# Substitutions in an antibody against prostaglandin E synthase 3

The starting design is an antibody Fv, with a heavy chain (HC) and a light chain (LC), that sits across strands, loops and a short helical stretch of prostaglandin E synthase 3.

Target sequence: LFRQHARTLWYDRPKYVFMEFCVEDSTDVHVLIEDHRIVFSCKNADGVELYNEIEFYAKVNSKDSQDKRSCRSITCFVRKWKEKVAWPRLTKEDIKPVWLSVDFDNWRDWEGDEEMELAHVEHYAELLKKVSTKKPPPAMDDLDDDSDS

Starting design: VH: DVQLQESGPSLVKPSQTLSLTCSVTGDKISSNGWSWIRKFPGNRLEYMGYVFNQGVTFYNPSLKSRISITRDTSKNQYYLDLNSVTTEDTATYYCANLRLDYWGQGTLVTVSA VL: DIVLTQSPATLSVTPGNSVSLSCRASQSVIDRLHWYQQKSHESPRLLIKAASERVSGIPSRFSGSGSGTDFTLSINSVETEDFGMYFCQQGFTDLQTFGGGTKLEIK

Predicted starting complex, target first:
């Protein structure tokens, strides 16, 4: 049996891993976020069933995680269990599915840039009040991240 | 005010390793991801790969057995090594950030006996 | 690999006229399609990101449209400094790819 997969983009921040399942005009959307994996399924605009399952690189807090839908995609805000640890990959195994890619538009190497994080905290709080349904704001984890050094 | 500058040899013999350096000023390389791109004669652009968090890399599958991208945060530089070159590797090589909005000026590398 | 096909390969235009450049992707890239200008002996310059977002400092005569597989770069009232190569690029997959380019030249 072939399972078709939704193209998936990801990036991380100090407190969250962000994922986007790139399916336009989806129906029958189901997102299950567990502490060690995420399961996604939907039907695309043509009625084709799409299914993705990903074991996470590290433990997440599924209870503090959520998803949002738009006409373009489904975005997941996955709360890291251990904060301020940059994930080198989304997946537990060092085998990257062909349908999974880095979200270049939203990527930032935040590790070790505490001055930048401090400068953006108040600015990103203002941005959160105007959150787009298309993608999570890049500053969301910066708003919850305080400087610890 | 991020600036990238490629450096390295302009002429490499076939079967040798092409080694290039990208020097970054105006930002720390540890705070970004970094790419190599090349442009062949005839204006075809090819994405070669990137170096990401903690030195994690992605390589174009067509180059995967020959390419290595590394970084040295203490020198604020990252590097391209392309092994076993042929004349088909003659191109202008660019360094750029991961989002491809900052590019170096490019360096022409000719592979010729 | 996602193939980006640009057309036309060459576009001759008199300054002051408007043009449209086409980029077609072999599969949907949603809005992760970007436009670059490259003049002789220069590095590529990002003009439009995410299909339609003009980068700061880019003249308003440049605009982008499209989503999915069909994308257009429009230049209203072409100026002499606009001549050169134009490339589309997709950043939807880790293996980013570029179109073959459209040369914009004076008629």
């Amino acid at each position: 049996l072939f399972r078709q997969h939704a193209r998936t983009l990801w990036y991380d921040r100090p407190k969250y891993v962000f994922m986007e399942f790139c399916v336009e005009d989806s129906t029958d959307v189901h997102v299950l976020i567990e502490d060690h994996r995420i399961v996604f399924s939907c039907k695309n605009a043509d009625g084709v069933e799409l299914y993705n399952e990903i074991e996470f690189y590290a433990k997440v807090n599924s209870k503090d995680s959520q998803d949002k839908r738009s006409c373009r995609s489904i975005t997941c805000f996955v709360r890291k269990w251990k904060e301020k640890v940059a994930w080198p990959r989304l997946t537990k195994e060092d085998i990257k599915p062909v349908w999974l890619s880095v979200d270049f538009d939203n990527w930032r190497d935040w590790e070790g840039d505490e001055e930048m994080e401090l400068a953006h905290v108040e600015h990103y709080a203002e941005l959160l009040k105007k959150v787009s349904t298309k993608k999570p704001p890049p500053a969301m984890d910066d708003l919850d991240d305080d400087s610890d050094s | 005010d991020v600036q990238l500058q490629e450096s390295g040899p302009s002429l490499v013999k076939p079967s040798q390793t092409l080694s290039l350096t990208c020097s970054v000023t105006g930002d720390k390389i540890s705070s970004n991801g970094w790419s190599w791109i090349r442009k062949f004669p005839g204006n075809r652009l090819e994405y070669m790969g990137y170096v990401f968090n903690q030195g994690v890399t992605f390589y174009n599958p067509s180059l995967k057995s020959r390419i290595s991208i590394t970084r040295d945060t203490s020198k604020n530089q990252y590097y391209l090594d392309l092994n076993s070159v042929t004349t088909e590797d003659t191109a202008t090589y660019y360094c750029a950030n991961l989002r491809l909005d900052y590019w170096g000026q490019g360096t022409l590398v000719t592979v010729s006996a | 690999d996602i193939v980006l096909t640009q057309s036309p390969a060459t576009l001759s235009v008199t300054p002051g006229n408007s043009v449209s450049l086409s980029c077609r992707a072999s599969q949907s890239v949603i809005d992760r399609l970007h436009w670059y200008q490259q003049k002789s002996h220069e590095s590529p310059r990002l003009l439009i990101k995410a299909a339609s977002e003009r980068v700061s400092g880019i003249p308003s005569r440049f605009s982008g449209s499209g989503s999915g597989t069909d994308f257009t770069l429009s230049i209203n009232s072409v100026e002499t400094e606009d001549f050169g190569m134009y490339f589309c690029q997709q950043g939807f997959t880790d293996l980013q790819t570029f179109g073959g380019g459209t040369k914009l030249e004076i008629k």

All structures and binding effects here are computed estimates that experiments would have to confirm. Numbering runs sequentially along each chain; binder residues carry HC or LC, and unprefixed residues belong to the target.

HC F52 rests against the target's W10, V102 and W107, while HC L98 lies on F104 and W107. LC F92 covers R7, L9 and C22. LC R32 forms salt bridges with E20, D103 and D105, as does LC D94 with K96. Each round makes substitutions in the best design so far, the incumbent.

## Round 1: HC Q54I and LC F92P

Does the antibody bind the target better with HC Q54I and LC F92P?

Result: No, it is predicted to bind far worse. The variant has no reliable pose, so only the old contacts offer clues. HC Q54 merely grazes A86, P88 and E111, whereas LC F92 lies against R7, L9 and C22. Proline removes that aromatic surface and constrains the backbone, making it the likelier culprit.

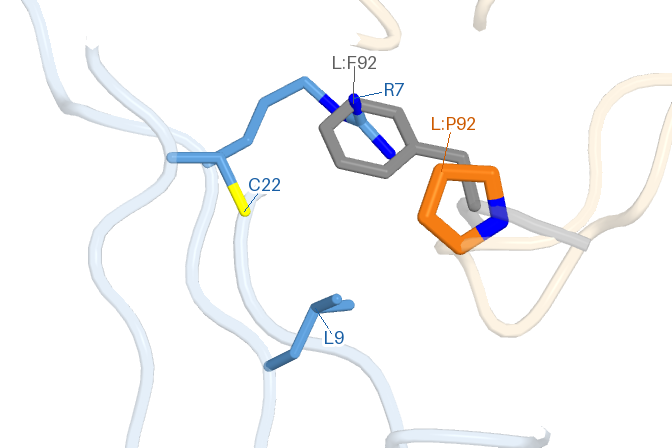
LC F92P beside target R7, L9 and C22, with the old side chain gray, the new one orange and target residues blue. Each close-up shows one of several predicted models, with close polar atoms joined by dashes; a bond that most other predictions lack is treated as absent in the text.

## Round 2: LC R32H and LC G91K

I'm tempted to drop LC R32H with LC G91K from the panel. Would that mean missing a better binder?

Result: No, predicted binding is about the same, and the incumbent stays. LC H32 gives up the salt bridges to E20, D103 and D105 and only brushes L9. Meanwhile LC K91 presses against F104, which glycine hardly reaches, and pairs with D105. One positive charge may be compensating for the loss of another.

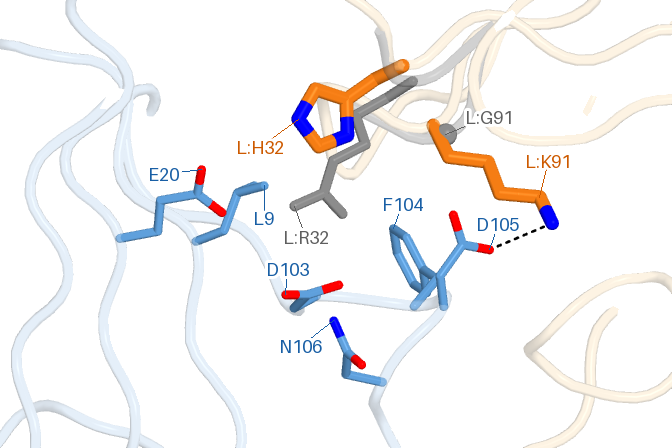
LC R32H and LC G91K near target L9, E20, D103, F104 and D105.

## Round 3: HC L98K and LC G91S

How does the variant with HC L98K and LC G91S fare against the incumbent?

Result: It is predicted to fare worse. HC K98 keeps leucine's contacts with F104 and W107 and adds a hydrogen bond to the W107 backbone, while LC S91 only skims F104 and D105. HC F52 also gains contact with F104, and HC R99 with D105. These gains do not explain the decline; burying a charge among aromatic rings might.

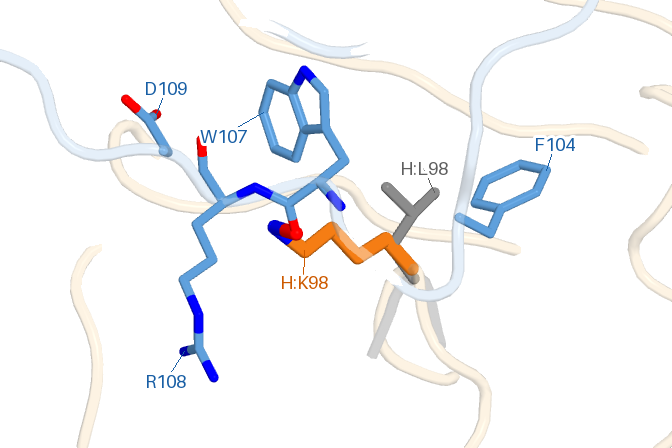
HC L98K beside target F104, W107, R108 and D109.

## Round 4: HC V56Y and LC I30V

Can I order HC V56Y with LC I30V without worrying about losing binding?

Result: No, binding is expected to drop. HC Y56 turns a glancing contact with P88 into real packing and hydrogen-bonds to K96, but the shorter LC V30 nearly loses C22. That loss may outweigh the gains, or the bulky tyrosine may carry its own cost.

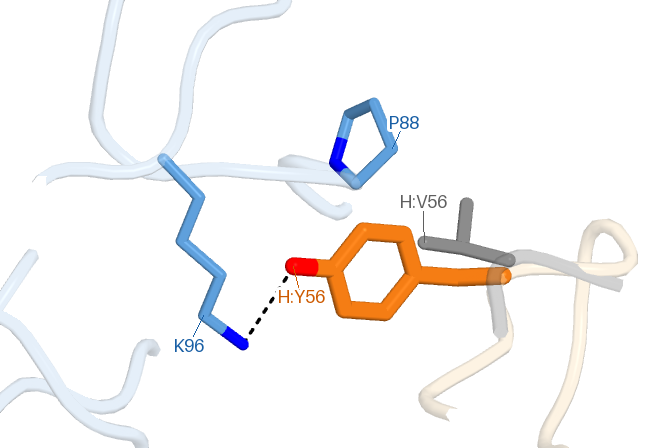
HC V56Y beside target P88 and K96.

## Round 5: HC F52N and HC R99G

Is HC F52N with HC R99G an upgrade over the incumbent?

Result: No, it is a large predicted downgrade. The variant cannot be placed with confidence. Small, polar asparagine probably cannot replace the ring of HC F52 against W10, V102 and W107. HC R99 touches F104, D105 and W107 only lightly, though glycine could also loosen its loop.

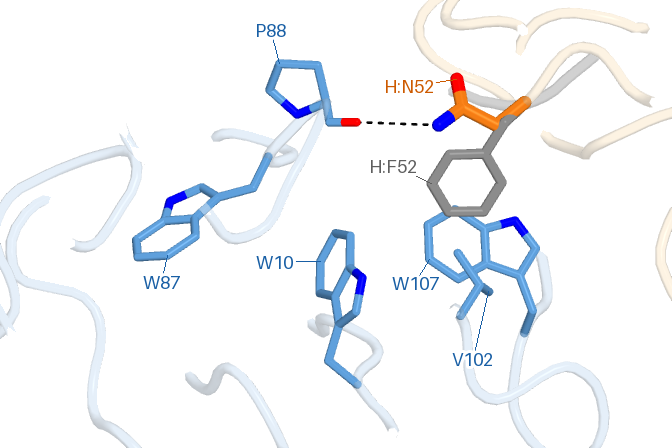
HC F52N among target W10, W87, P88, V102 and W107.

## Round 6: HC Q54M and LC I30Y

Would HC Q54M and LC I30Y hurt how this binder sticks to the target?

Result: No, no real effect is predicted, and neither is carried forward. HC M54 settles onto P88, which glutamine only grazes. LC Y30 retains the C22 contact, hydrogen-bonds to its backbone and reaches E24. Elsewhere HC N32 meets D109 and HC F52 meets P88, but LC D31 comes close to D105, where repulsion may cancel the gains.

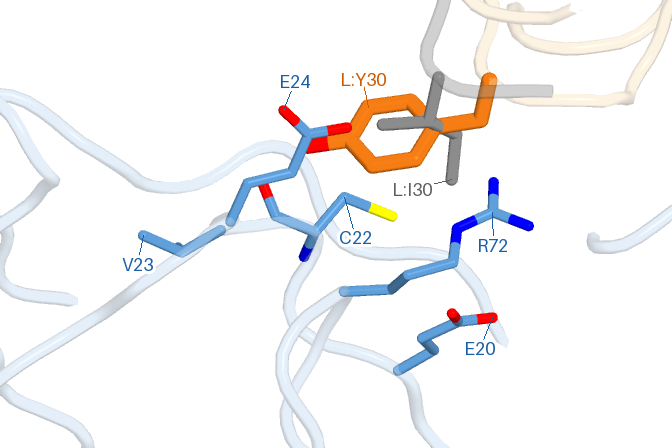
LC I30Y near target E20, C22, E24 and R72.

## Round 7: HC S31N and HC G33D

Does the antibody bind better with HC S31N and HC G33D?

Result: No, computed binding is far worse. No dependable pose emerges. In the incumbent, HC S31 just reaches D109 and HC G33 just reaches W107. Aspartate in place of glycine would add bulk and negative charge beside a tryptophan in an acidic stretch, a plausible source of trouble.

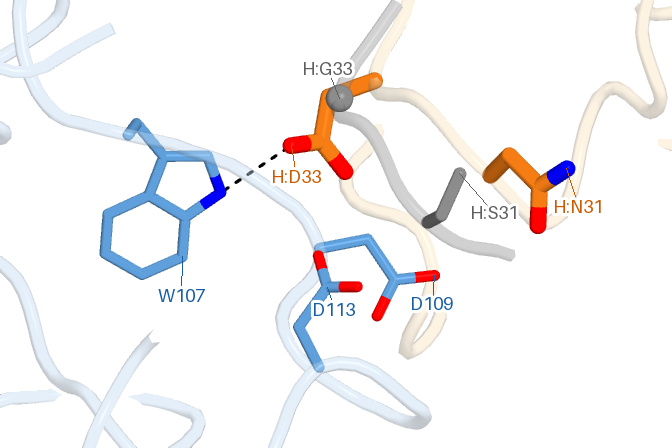
HC S31N and HC G33D near target W107, D109 and D113.

## Round 8: HC F52N and HC Q54A

Would dropping HC F52N with HC Q54A from the panel mean missing a better binder?

Result: No, drop it; predicted binding declines sharply. Its placement is uncertain. HC Q54 has only faint contacts to lose, while HC F52 has its packing against W10, V102 and W107. Two steep declines now share HC F52N, which casts suspicion on it without isolating it.

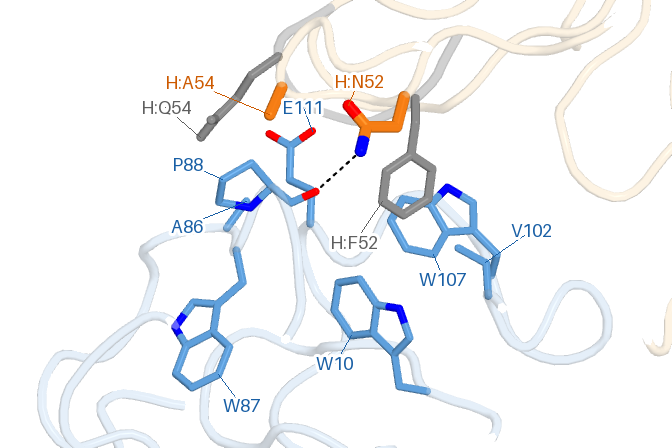
HC F52N and HC Q54A among target W10, A86, P88, V102, W107 and E111.

## Round 9: HC G33Q and LC D94L

Briefly, how does the variant with HC G33Q and LC D94L compare with the incumbent?

Result: It fares far worse in the prediction. There is no trustworthy pose to inspect. LC D94 pairs with K96, lies against S101 and hydrogen-bonds with S101 and the V102 backbone; leucine's side chain offers neither charge nor hydrogen bonds. HC Q33 may also crowd W107, so either substitution could be responsible.

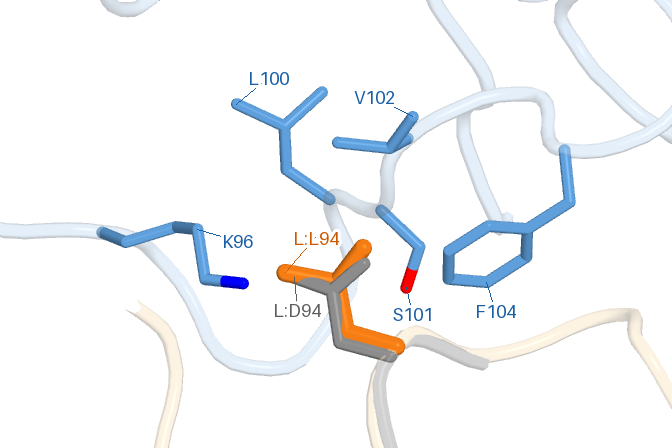
LC D94L, overlaid on the earlier design's pose, near target K96, S101 and V102.

## Round 10: HC S31N and HC F52Y

Can I order HC S31N with HC F52Y and count on keeping binding?

Result: No, binding is predicted to fall. HC N31 grazes D109 just as serine does. HC Y52 holds V102 and W107 but loses its packing against W10. The extra hydroxyl may shift the ring, which suggests that reaching W10 matters at this position.

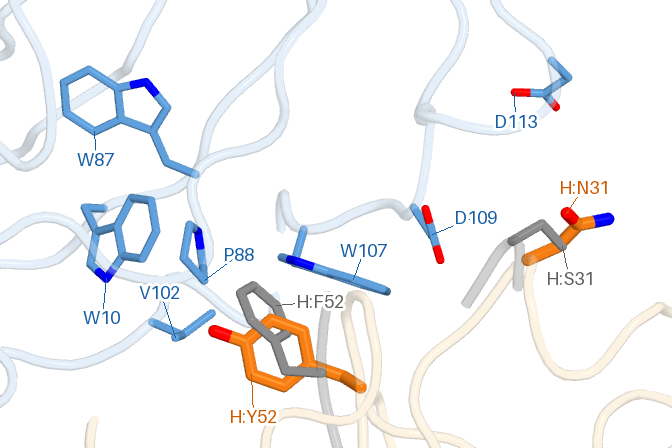
HC F52Y and HC S31N near target W10, V102, W107 and D109.

## Round 11: HC S30N and LC R32G

Is HC S30N with LC R32G an upgrade for binding?

Result: No, it is computed to be a steep downgrade. The variant finds no convincing pose. HC S30 scarcely meets D109, but LC G32 strips away the charge that engages E20, D103 and D105. Unlike in round 2, no lysine arrives to compensate, which may account for the difference.

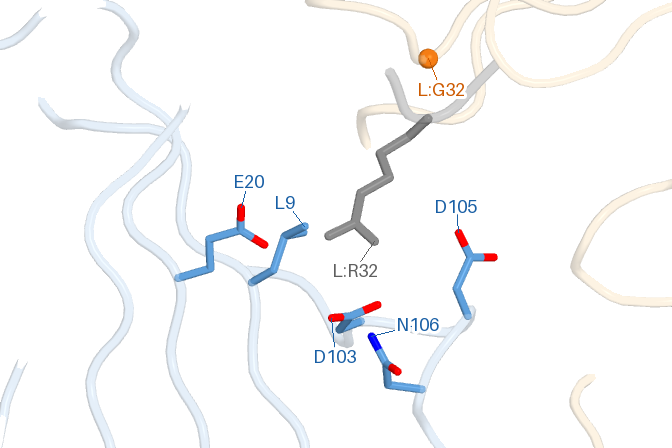
LC R32G near target E20, D103 and D105.

## Round 12: HC N32D and HC Q54A

Would HC N32D and HC Q54A hurt the antibody's hold on the target?

Result: Yes, they are predicted to hurt. The new contacts cannot be assigned reliably. HC N32 lies on W107, and aspartate would bring a similar shape but a negative charge near D109. Repulsion seems plausible, though trimming HC Q54 beside A86, P88 and E111 may contribute.

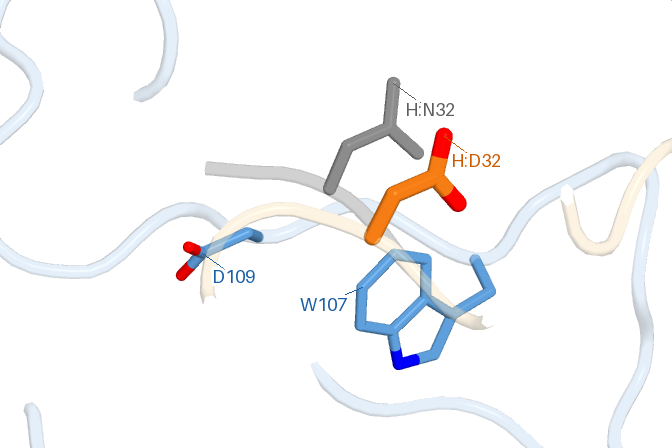
HC N32D beside target W107 and D109.

## Round 13: HC F52R and HC Q54T

Does the antibody bind the target better with HC F52R and HC Q54T?

Result: Yes, it is predicted to bind better, and this variant becomes the incumbent. HC R52 gives up V102 and W107 but keeps W10 and hydrogen-bonds to the P88 backbone. Arginine's long stem and polar tip may supply a combination that asparagine and tyrosine cannot. HC T54 sits against A86 and P88, which glutamine only brushes.

Nearby, HC K28 gains a salt bridge with E111 and HC S31 a backbone-to-backbone hydrogen bond with W110, although HC D27 approaches the like-charged D109. The benefit may come from either substitution or from this wider adjustment.

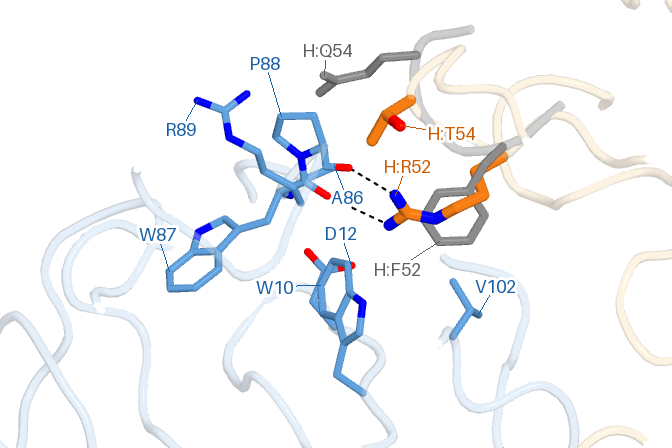
HC F52R and HC Q54T among target W10, A86, W87, P88 and V102.

## Round 14: HC L98F and HC R99G

I'm tempted to leave out HC L98F with HC R99G. Would I miss a better binder?

Result: No, leave it out; modelled binding declines. HC F98 keeps F104 and W107 and adds V102. In this incumbent, however, HC R99 lies against W107 and hydrogen-bonds to its backbone, despite the nearby positive R108. Glycine forfeits both interactions and only skims F104, perhaps costing more than the larger ring returns.

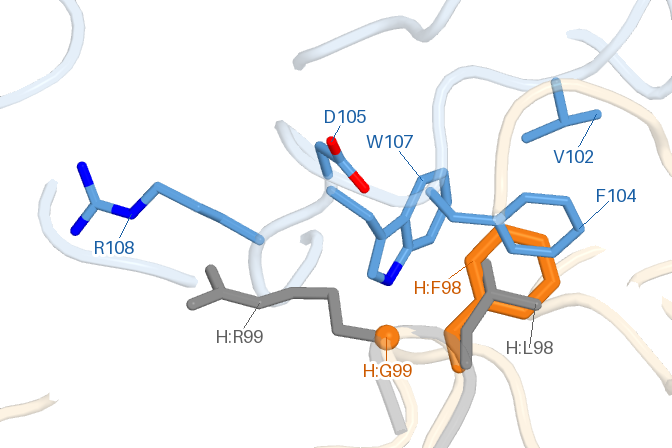
HC L98F and HC R99G near target V102, F104, W107 and R108.

## Round 15: HC V56A and LC E53T

Could you say briefly how the variant with HC V56A and LC E53T fares against the incumbent?

Result: It is predicted to fare better, and both substitutions are carried forward. HC A56 rests on P88 as valine does in the incumbent, and neither LC E53 nor LC T53 makes steady contact with the target. The contacts leave the gain unexplained, though shedding a negative charge could help against an acidic site.

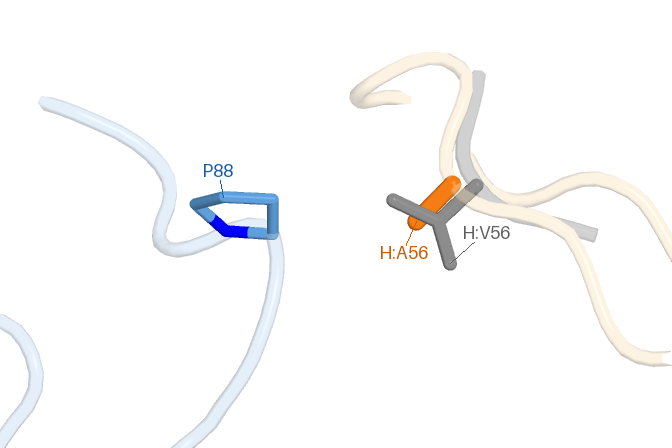
HC V56A beside target P88.

## Round 16: LC I30M and LC G91N

Can I order LC I30M with LC G91N without fear of losing binding?

Result: Yes, binding is expected to improve, and the pair joins the incumbent. LC M30 preserves the packing against C22. Where glycine hardly reaches F104, LC N91 lies against the ring and hydrogen-bonds to D105. Lysine also engages both residues in round 2, whereas serine only skims them in round 3. Reach and polarity may therefore help here, although methionine could share the credit.

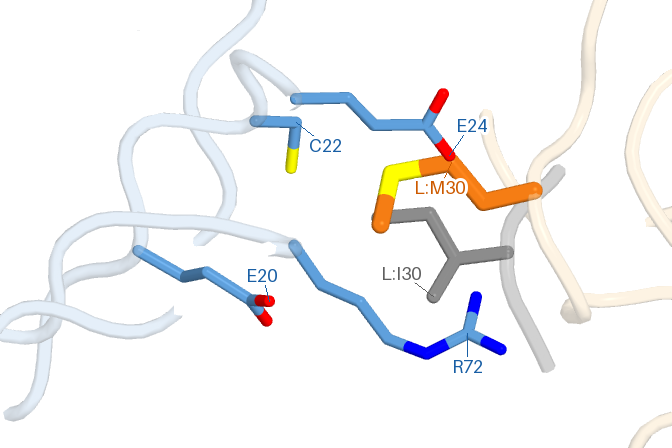
LC I30M near target E20, C22, E24 and R72.

## Round 17: HC N32D and HC T54A

Is HC N32D with HC T54A an upgrade over the incumbent?

Result: No, it is a predicted downgrade. HC N32 now hydrogen-bonds to W107 and rests against D109; aspartate loses that bond and sets two negative charges together. The backbone bond between HC S31 and W110 also disappears, although HC R52 gains contact with W107. HC A54 still covers A86 and P88, so aspartate is the likelier cause, as in round 12, but both rounds also put alanine at HC 54.

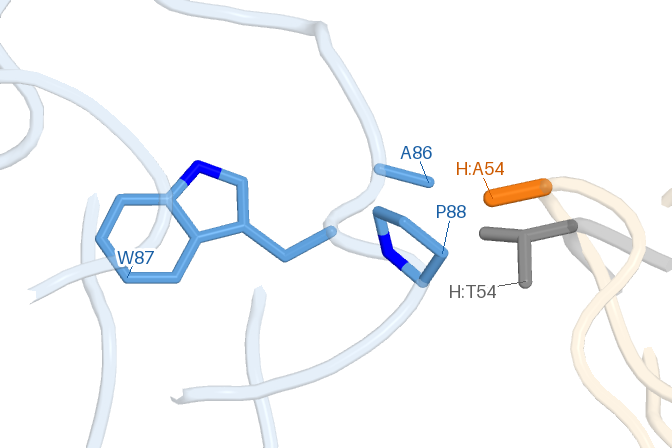
HC T54A beside target A86, W87 and P88.

## The final design

The best design is the incumbent from round 16, predicted to bind far better than the start. It carries HC F52R, HC Q54T, HC V56A, LC I30M, LC E53T and LC G91N.

Final sequence: VH: DVQLQESGPSLVKPSQTLSLTCSVTGDKISSNGWSWIRKFPGNRLEYMGYVRNTGATFYNPSLKSRISITRDTSKNQYYLDLNSVTTEDTATYYCANLRLDYWGQGTLVTVSA VL: DIVLTQSPATLSVTPGNSVSLSCRASQSVMDRLHWYQQKSHESPRLLIKAASTRVSGIPSRFSGSGSGTDFTLSINSVETEDFGMYFCQQNFTDLQTFGGGTKLEIK

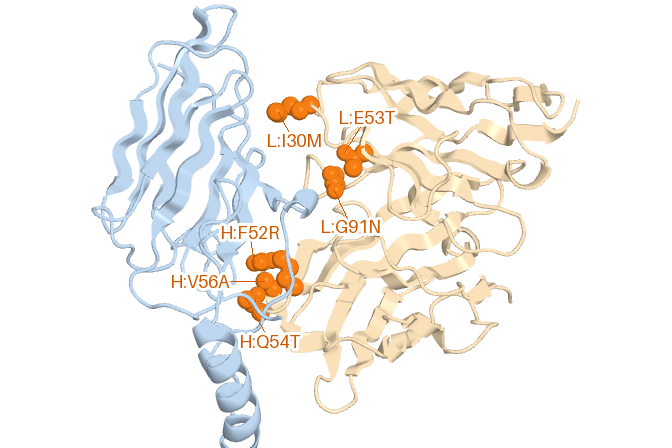
The whole final complex, with the target pale blue, the binder pale orange and side chains that differ from the start as orange spheres.

## What does this target want from a binder?

The predictions favor nonpolar packing surrounded by well-matched polar groups. HC L98 covers F104 and W107, LC F92 lies across R7, L9 and C22, and a side chain larger than valine at LC 30 maintains contact with C22. The acidic patch of E20, D103 and D105 appears to want a positive partner such as LC R32, supported by a hydrogen bond from LC N91, while K96 suits the acidic LC D94.

Around W10 and P88, the favored combination is a long hydrogen-bond donor at HC 52 with compact residues at HC 54 and HC 56. Neutral HC N32 and long HC R99 supply hydrogen bonds to W107.

The predictions disfavor variants with aspartate at HC 32, added bulk at HC 33, asparagine or tyrosine at HC 52, lysine at HC 98, proline at LC 92, leucine at LC 94, or glycine at LC 32 or HC 99. Because every substitution comes paired with another, each of these preferences remains an inference.